# Side-chain swaps in a minibinder against FlbD

The starting design is a helical minibinder of 92 residues, modelled against the flagellar protein FlbD from Micrococcales. All structures here are computed, and every verdict on binding rests on a predicted score for the interface, with nothing measured.

Target sequence: MIVVTRLNGSGFAVNPDLVERIQETPDTTLIMVDGAKYIVRESMVEVIDRIAAYRARIVTMAYGTDSGNATGPQPTLAAVAPLHAAPAPRSIDGGR

Starting design: SDYFIMPRVAKKLAREHPEIVREFLDKLREGGTSPKGVARTALEFADKVRKALEEAGDEDSRRILEMIKNPKDLPAVLAFVLVEAADALLNQ

Structure prediction before any mutation:
């Protein structure tokens, strides 16, 4: 999840996996995979930066835990990485 | 300006250039995951990513190449593409 700001100033959380595209005309509009549109105060570059940082935290945590760490009482890892319990590095979890 | 988030480009980059993506991921862990840290690390790969997108030649890759012609957009767009490619690599 990333937090963005509506034009009225209220914050809301957006799942970056559900964002299909971003337009800037001149306000930044998030177009969701279901067709919903949200106009936000952040610039397009700021939204992209937040999405990249969100994803970077997830991939670096998964990559670090693939060094043989067991998934202990860290429920945040389970939220986005369905499998990283194997001690050896794995690029694919049993989803396909 | 208008642009799209193109997950297909990230998946193709991870499939065709896993060595670039692994090197980026290793450096990302060293440089930290703040937005500026990710962007700074991504800039080290600008030439390699440009070449990969030019070789791919598809419409989505060309759109990203157009976006990164603007220097204010380059760090963020590179960071996005490389992090998405790292995610794709780890989940394949």
């Amino acid at each position: 999840m990333i937090v963005v700001t509506r034009l009225n100033g209220s914050g809301f959380a957006v799942n970056p996996d559900l964002v299909e595209r971003i337009q800037e005309t001149p306000d930044t509009t998030l177009i969701m995979v279901d067709g919903a549109k949200y106009i936000v105060r952040e610039s397009m570059v700021e939204v992209i930066d937040r999405i990249a940082a969100y994803r970077a935290r997830i991939v670096t945590m998964a990559y670090g835990t693939d060094s043989g760490n067991a998934t202990g009482p860290q429920p945040t890892l389970a939220a986005v990485a369905p499998l990283h319990a194997a001690p050896a590095p794995r690029s694919i979890d049993g989803g396909r | 300006s208008d642009y799209f988030i193109m997950p297909r480009v990230a998946k193709k980059l991870a499939r065709e250039h896993p060595e670039i993506v692994r090197e980026f991921l290793d450096k990302l862990r060293e440089g930290g995951t703040s937005p500026k840290g990710v962007a700074r690390t991504a800039l080290e790969f600008a030439d390699k990513v440009r070449k990969a997108l030019e070789e791919a030649g598809d419409e989505d890759s060309r759109r990203i190449l157009e976006m990164i012609k603007n220097p204010k957009d380059l760090p963020a767009v590179l960071a996005f593409v490389l992090v998405e490619a790292a995610d794709a690599l780890l989940n394949q």

The binder lies along a target helix. Binder Ala76, Phe80 and Val83, in helix 5, cover the stretch from target Ile48 to Ala56, and binder Glu84 forms a salt bridge with target Arg55. Further along, binder helix 2 and Leu90 gather around target Val59, Thr60 and Tyr63. The binder's N-terminus runs beside a target strand, where Ser1 and Tyr3 make backbone hydrogen bonds to target Glu24 and Ile22, respectively.

Every swap refers to a binder residue, and each trial is made from, and compared with, the best design so far.

## The strand edge and the binder's termini

Trial 1, D2Y, leaves the score essentially level. Binder Asp2 only grazes target Gln23, and the tyrosine is similarly peripheral beside target Met44. Both N-terminal backbone hydrogen bonds disappear without an evident penalty, which suggests that this pairing is dispensable here. The starting design is retained.

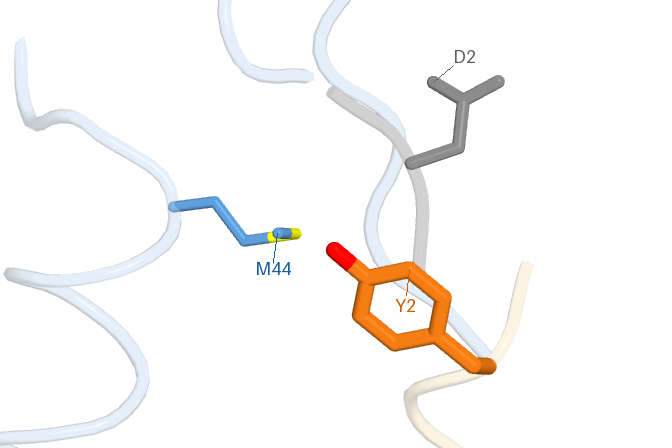
D2Y near target Met44, with the old binder laid onto the new pose, the old side chain in gray, the new one in orange and the target's residues in blue. Dashes in these pictures mark polar contacts in a single prediction; the text follows the consensus of the predictions, so the two can differ.

Trial 2, S1I+Y3V+L90M, gives a predicted loss. Binder residue 1 trades its hydrogen bond for packing against target Met44. Val3 rests on target Arg21 and Ile22, giving up the tyrosine's reach to Met44 and Ile48, while binder Met90 keeps target Tyr63 but exchanges Val59 for Ala62. Reduced hydrophobic cover at position 3 may contribute, although the swaps cannot be separated.

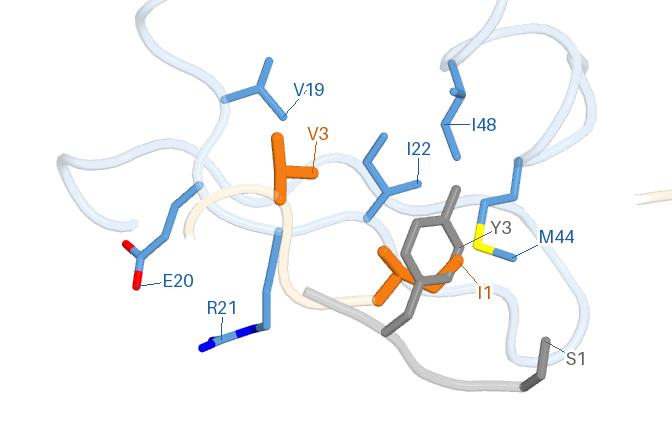
Y3V and S1I with target Val19 to Ile22, Met44 and Ile48, the old binder superimposed on the new pose.

In trial 3, I5V makes no appreciable difference to the calculation. Binder Ile5 skims the target from Val19 to Ile22, and the shorter valine settles against target Arg21. Either branched side chain appears adequate, and isoleucine stays.

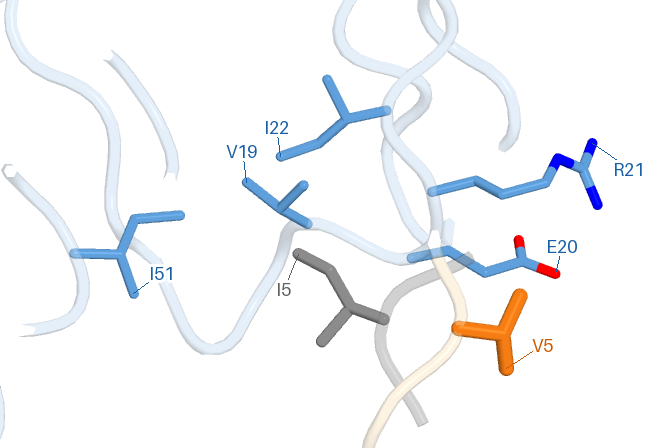
I5V beside target Val19 to Ile22 and Ile51.

With V83I+L90G+Q92Y in trial 4, the modelled interface deteriorates sharply. Binder Val83 originally lies against target Arg55 and Ala56, and Leu90 against target Val59 and Tyr63, while the terminal Gln92 has no stable partner. The variant cannot be placed reliably. Extra bulk at 83 and removal of the hydrophobic side chain at 90 are both possible causes.

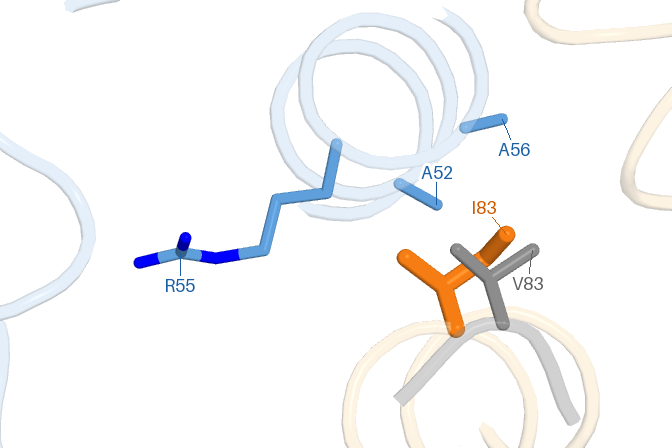
V83I with target Ala52, Arg55 and Ala56.

Trial 5, Y3A+D87V+L89G, is inferior by the score. It removes the ring that covers target Met44 and Ile48 and the aspartate beside target Arg55 and Val59. Binder Leu89 makes no lasting contact, but glycine there could loosen helix 5. The new arrangement is too uncertain to show which change matters.

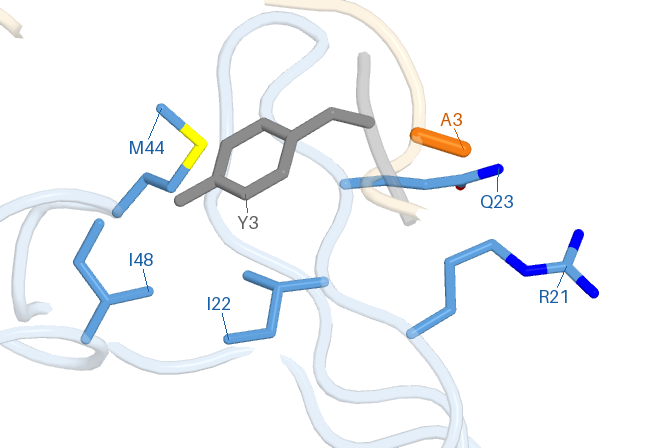
Y3A with target Arg21, Ile22, Gln23, Met44 and Ile48.

## The middle of the target helix and its flanks

Trial 6, F80L, brings a large predicted gain. In helix 5, the phenylalanine contacts target Ile48 and Ile51, whereas the leucine contacts target Ile48 and Ala52. Binder Ser1, Pro35 and Val83 also gain packing against target Met44, Asp49 and Ala52, respectively. In this background the smaller hydrophobic side chain seems to let the surfaces seat more closely. The variant becomes the best design so far.

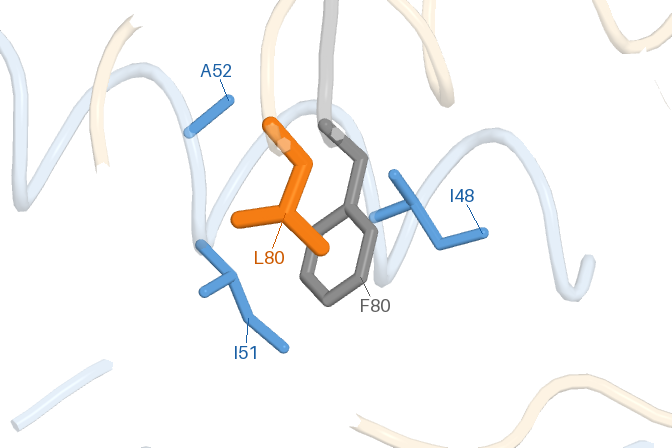
F80L against target Ile48, Ile51 and Ala52.

The calculation strongly disfavors trial 7, D2N+P35A+L80F. Binder Asn2 gives up packing on target Arg21 for glancing contacts, and Ala35 loses most of the proline's contact with target Asp49 and Ala53. With Phe80 restored, binder Val83 also leaves target Ala52. Reversing the previous swap probably explains some of the loss.

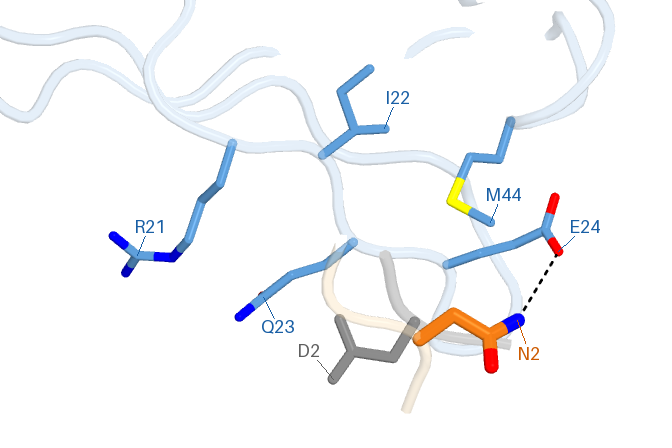
D2N with target Arg21 to Glu24 and Met44.

P7K alone, in trial 8, produces a predicted loss. Neither residue at this helix 1 position holds a steady target contact, so the effect appears indirect. Both N-terminal backbone hydrogen bonds go, binder Ser1 leaves target Met44, and binder Tyr3 gains packing on target Ile22 and Ile51. Replacing the rigid proline may reposition the segment, but trial 1 shows that losing those bonds need not be costly.

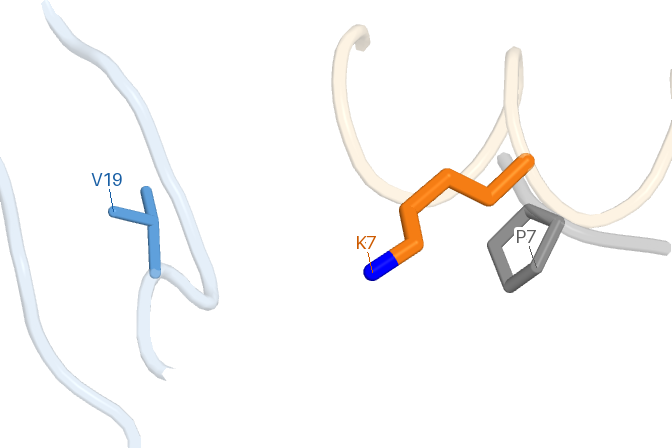
P7K near target Val19, with the old binder overlaid on the new pose.

Trial 9, Y3F+L28H+V83L, is far inferior by the score, and no dependable complex emerges. Binder residue 3 loses only its hydroxyl, but a polar histidine replaces the leucine against target Ala56 and Thr60. A longer side chain also replaces the valine against target Ala52, Arg55 and Ala56. Either of the latter swaps could disturb close packing.

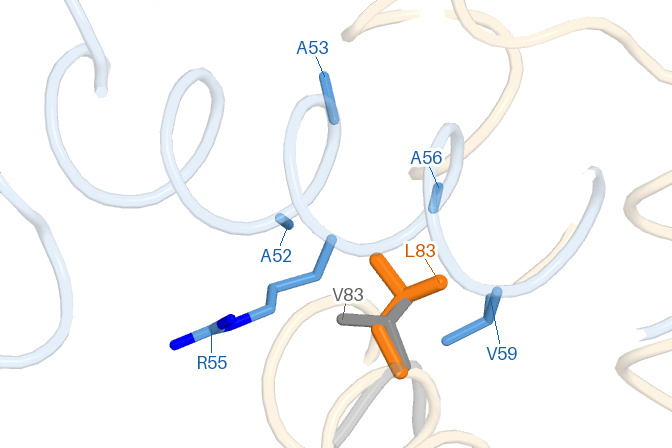
V83L with target Ala52, Ala53, Arg55, Ala56 and Val59, the variant laid onto the earlier design's pose.

## The surface from target Ala52 to Tyr63

Trial 10 combines F4I+D26G+L28R, and the predicted loss is large. The swaps remove the ring on target Arg21 and the side chain that hydrogen-bonds to target Tyr63, and put a charge where binder Leu28 meets target Ala56 and Thr60. Burying arginine there would probably be costly, although the variant's position is unresolved.

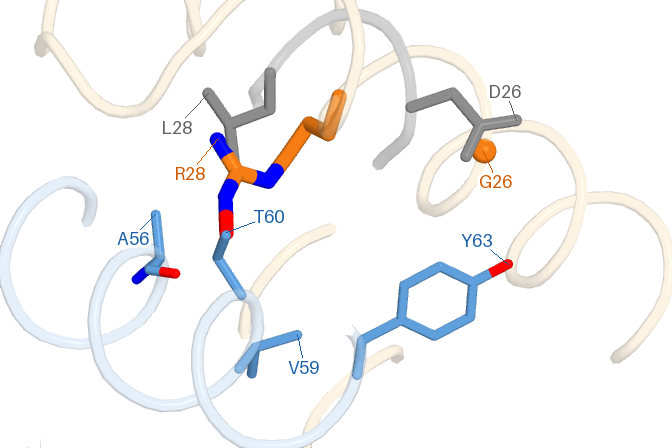
L28R and D26G with target Ala56, Val59, Thr60 and Tyr63.

In trial 11, L28H+R29K+S34F, the modelled interface deteriorates severely. Beforehand, binder Arg29 lies along target Thr60 and Tyr63, and the loop residue Ser34 just reaches target Ala53. The new contacts cannot be assigned with confidence. Every polar replacement of binder Leu28 so far accompanies a large loss, which suggests a hydrophobic requirement, though none is tested alone.

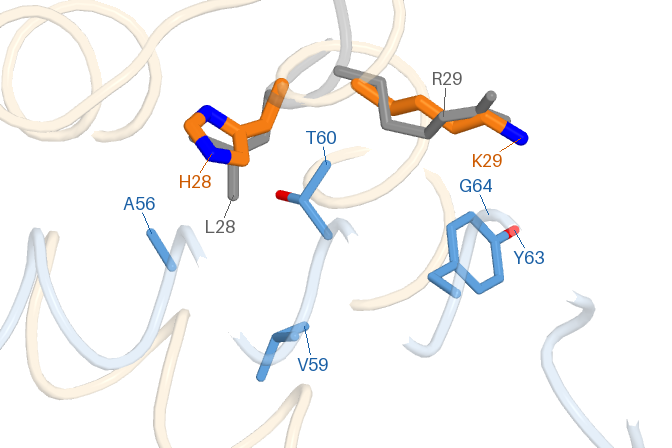
R29K and L28H with target Ala56, Val59, Thr60, Tyr63 and Gly64.

Trial 12, A79V, is heavily disfavored by the calculation. Binder Ala79, in helix 5, makes only light contact with target Ala52, yet with valine the binder has no reliable placement. The likely inference is that there is little room for a branched side chain, although valine's lower helix propensity could also matter.

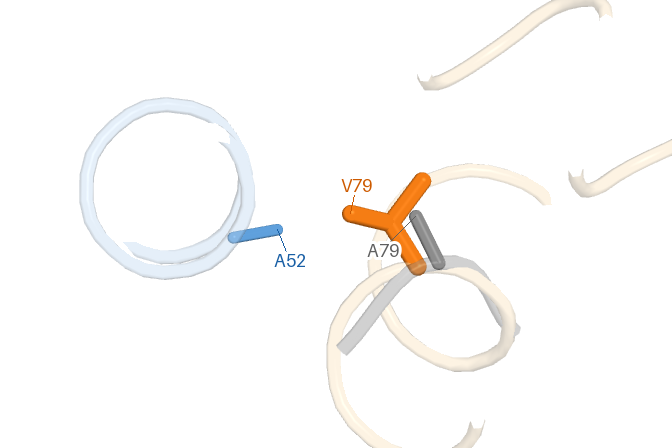
A79V opposite target Ala52, with the variant superimposed on the earlier design's pose.

## The charged rim and the adjoining helix face

With F4R+M67L+V83T in trial 13, the modelled interface improves. Binder Arg4 replaces packing on target Arg21 with a salt bridge to target Glu20, despite the nearby positive charge of Arg21. Binder Leu67 gives up the methionine's contact with target Met44. Thr83, close to valine in shape, keeps target Arg55 and Ala56. The salt bridge is a plausible contributor but is not isolated, and all three swaps are carried forward.

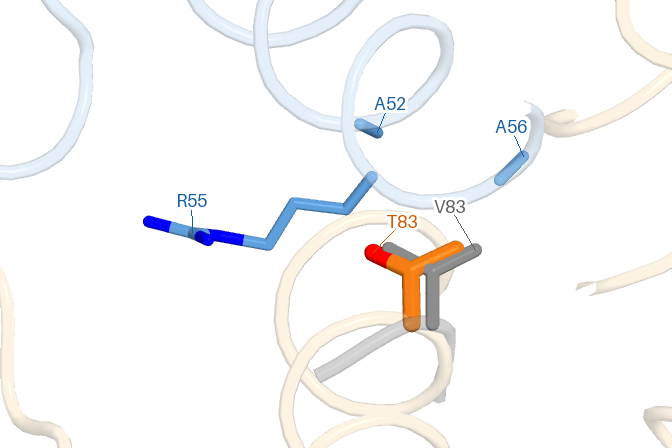
V83T against target Ala52, Arg55 and Ala56.

Trial 14, Y3D+R22L+L90I, incurs a large predicted loss. A carboxylate replaces the ring on target Ile48, a poor chemical match for that surface. Binder Arg22 previously brushes target Tyr63, and isoleucine changes the branching where Leu90 meets target Val59 and Tyr63. Without a trustworthy model of the complex, the cause stays open.

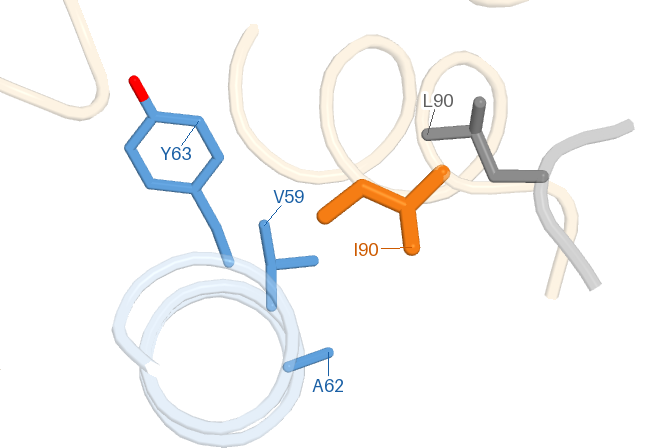
L90I with target Val59, Ala62 and Tyr63.

D2N+R4E+E84D, trial 15, is markedly inferior by the score. Binder Asn2 still touches target Arg21 but loses the aspartate's salt bridge to it, and binder Glu4 faces target Glu20 with a like charge. Binder Asp84 gains a salt bridge to target Arg55, which evidently does not compensate. The result is consistent with a preference for complementary charges along the strand.

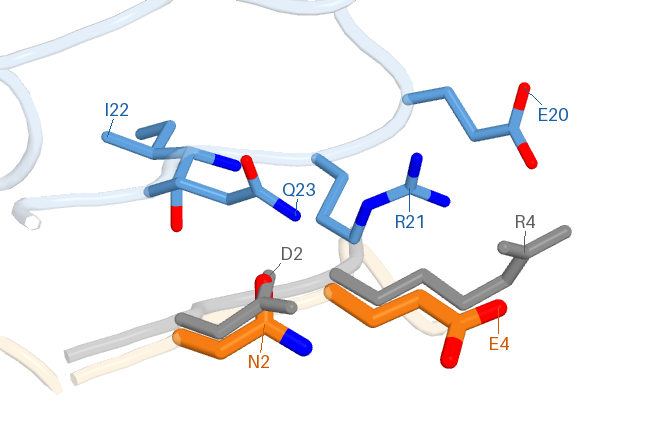
D2N and R4E with target Glu20 to Gln23, the old binder laid onto the new pose.

Trial 16 makes the single swap A76I, and the modelled interface deteriorates greatly. The isoleucine keeps the alanine's contact with target Ile48 and adds target Val45, while binder Glu84 gains packing and a salt bridge with target Arg55. These added contacts do not explain the loss, though the extra bulk may alter how helix 5 sits.

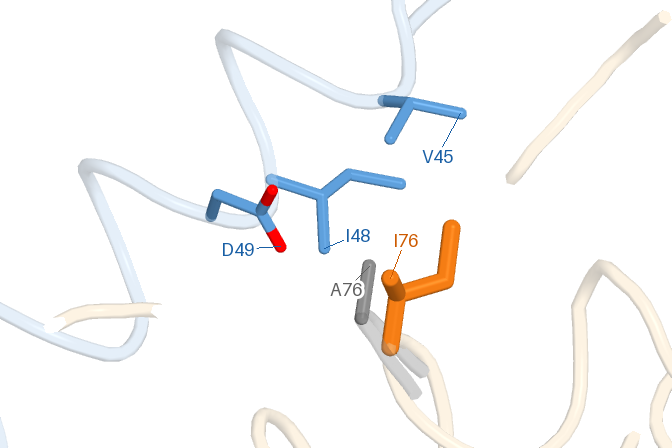
A76I with target Val45, Ile48 and Asp49.

Trial 17, P7K+A39R+L80F, is superior by the score and is carried forward. In helix 3, where binder Ala39 scarcely reaches target Asp49, arginine packs against it and forms a salt bridge. Binder Lys7 grazes target Val19, and Phe80 keeps target Ile48 and Ile51 but loses Ala52. The N-terminus also rearranges, with binder Tyr3 gaining target Val19 and Glu20, and binder Asp2 leaving its salt bridge for target Met44. Lys7 and Phe80 each fare worse in earlier backgrounds, so Arg39 is the likeliest contributor, but the swaps may depend on one another.

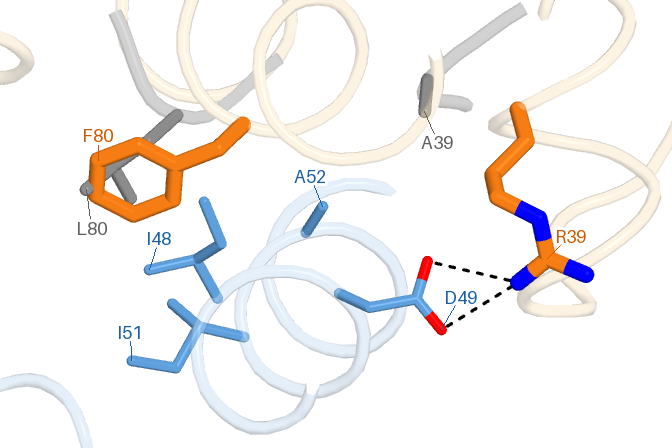
L80F and A39R with target Ile48, Asp49, Ile51 and Ala52.

In trial 18, R29F+R39K+T83Q leads to a steep predicted loss. Binder Lys39 preserves the salt bridge to target Asp49, Gln83 keeps the threonine's partners, and Phe29 adds target Val59 to Thr60 and Tyr63. However, binder Leu25 loses target Val59 and Tyr63, and binder Asp26 loses its hydrogen bond to that tyrosine. Bulk at 29 or 83 may displace this part of helix 2.

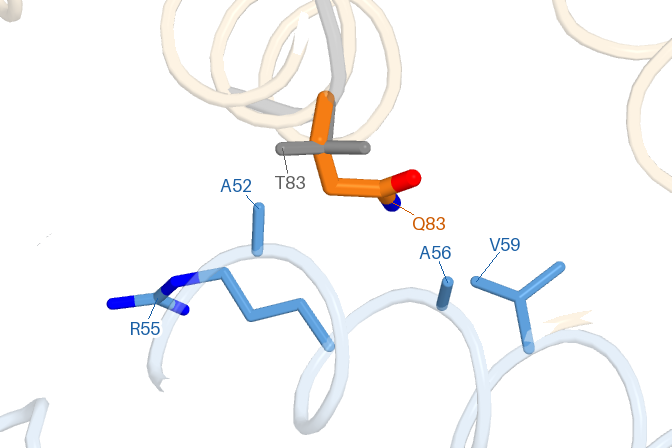
T83Q with target Ala52, Arg55, Ala56 and Val59, the old binder overlaid on the new pose.

## The whole interface

The best design overall comes from trial 17. It differs from the start by F4R+P7K+A39R+M67L+V83T, is far superior to it by the score, and has a confidently predicted interface.

Final design: SDYRIMKRVAKKLAREHPEIVREFLDKLREGGTSPKGVRRTALEFADKVRKALEEAGDEDSRRILELIKNPKDLPAVLAFVLTEAADALLNQ

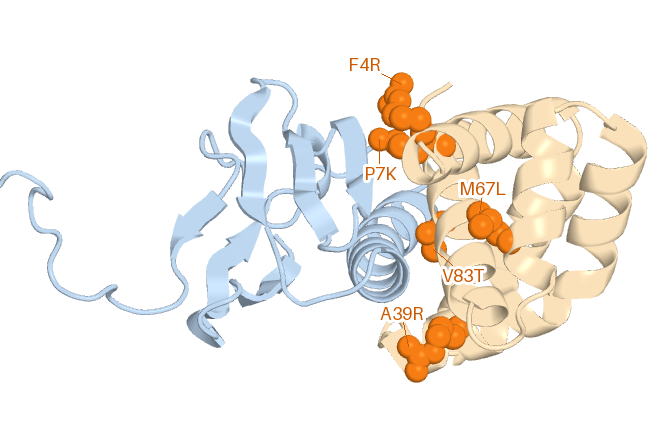
The final complex, with the target in pale blue, the binder in pale orange and side chains that differ from the start as orange spheres.

The predictions favor a close, largely nonpolar fit along the target helix from Ile48 to Tyr63. Binder position 80 covers target Ile48 and Ile51 with a hydrophobic side chain. Leucine is preferred in the only isolated comparison, although the final design carries phenylalanine. Nearby, the favored residues are small: alanine at 76 and 79, and valine or threonine at 83. Around target Ala56, Val59, Thr60 and Tyr63, the leading designs all retain binder Leu25, Asp26, Leu28, Arg29 and Leu90, though none is tested singly.

At the rim, the predictions favor complementary charge, with binder Arg39 opposite target Asp49 and binder Arg4 near target Glu20, and the leading designs keep Tyr3 beside the strand. The clearest thing to avoid is branched bulk at binder positions 76 and 79. Combined swaps also argue, less directly, against larger residues at 83, polar residues at 28, small or acidic residues at 3 and a negative charge at 4.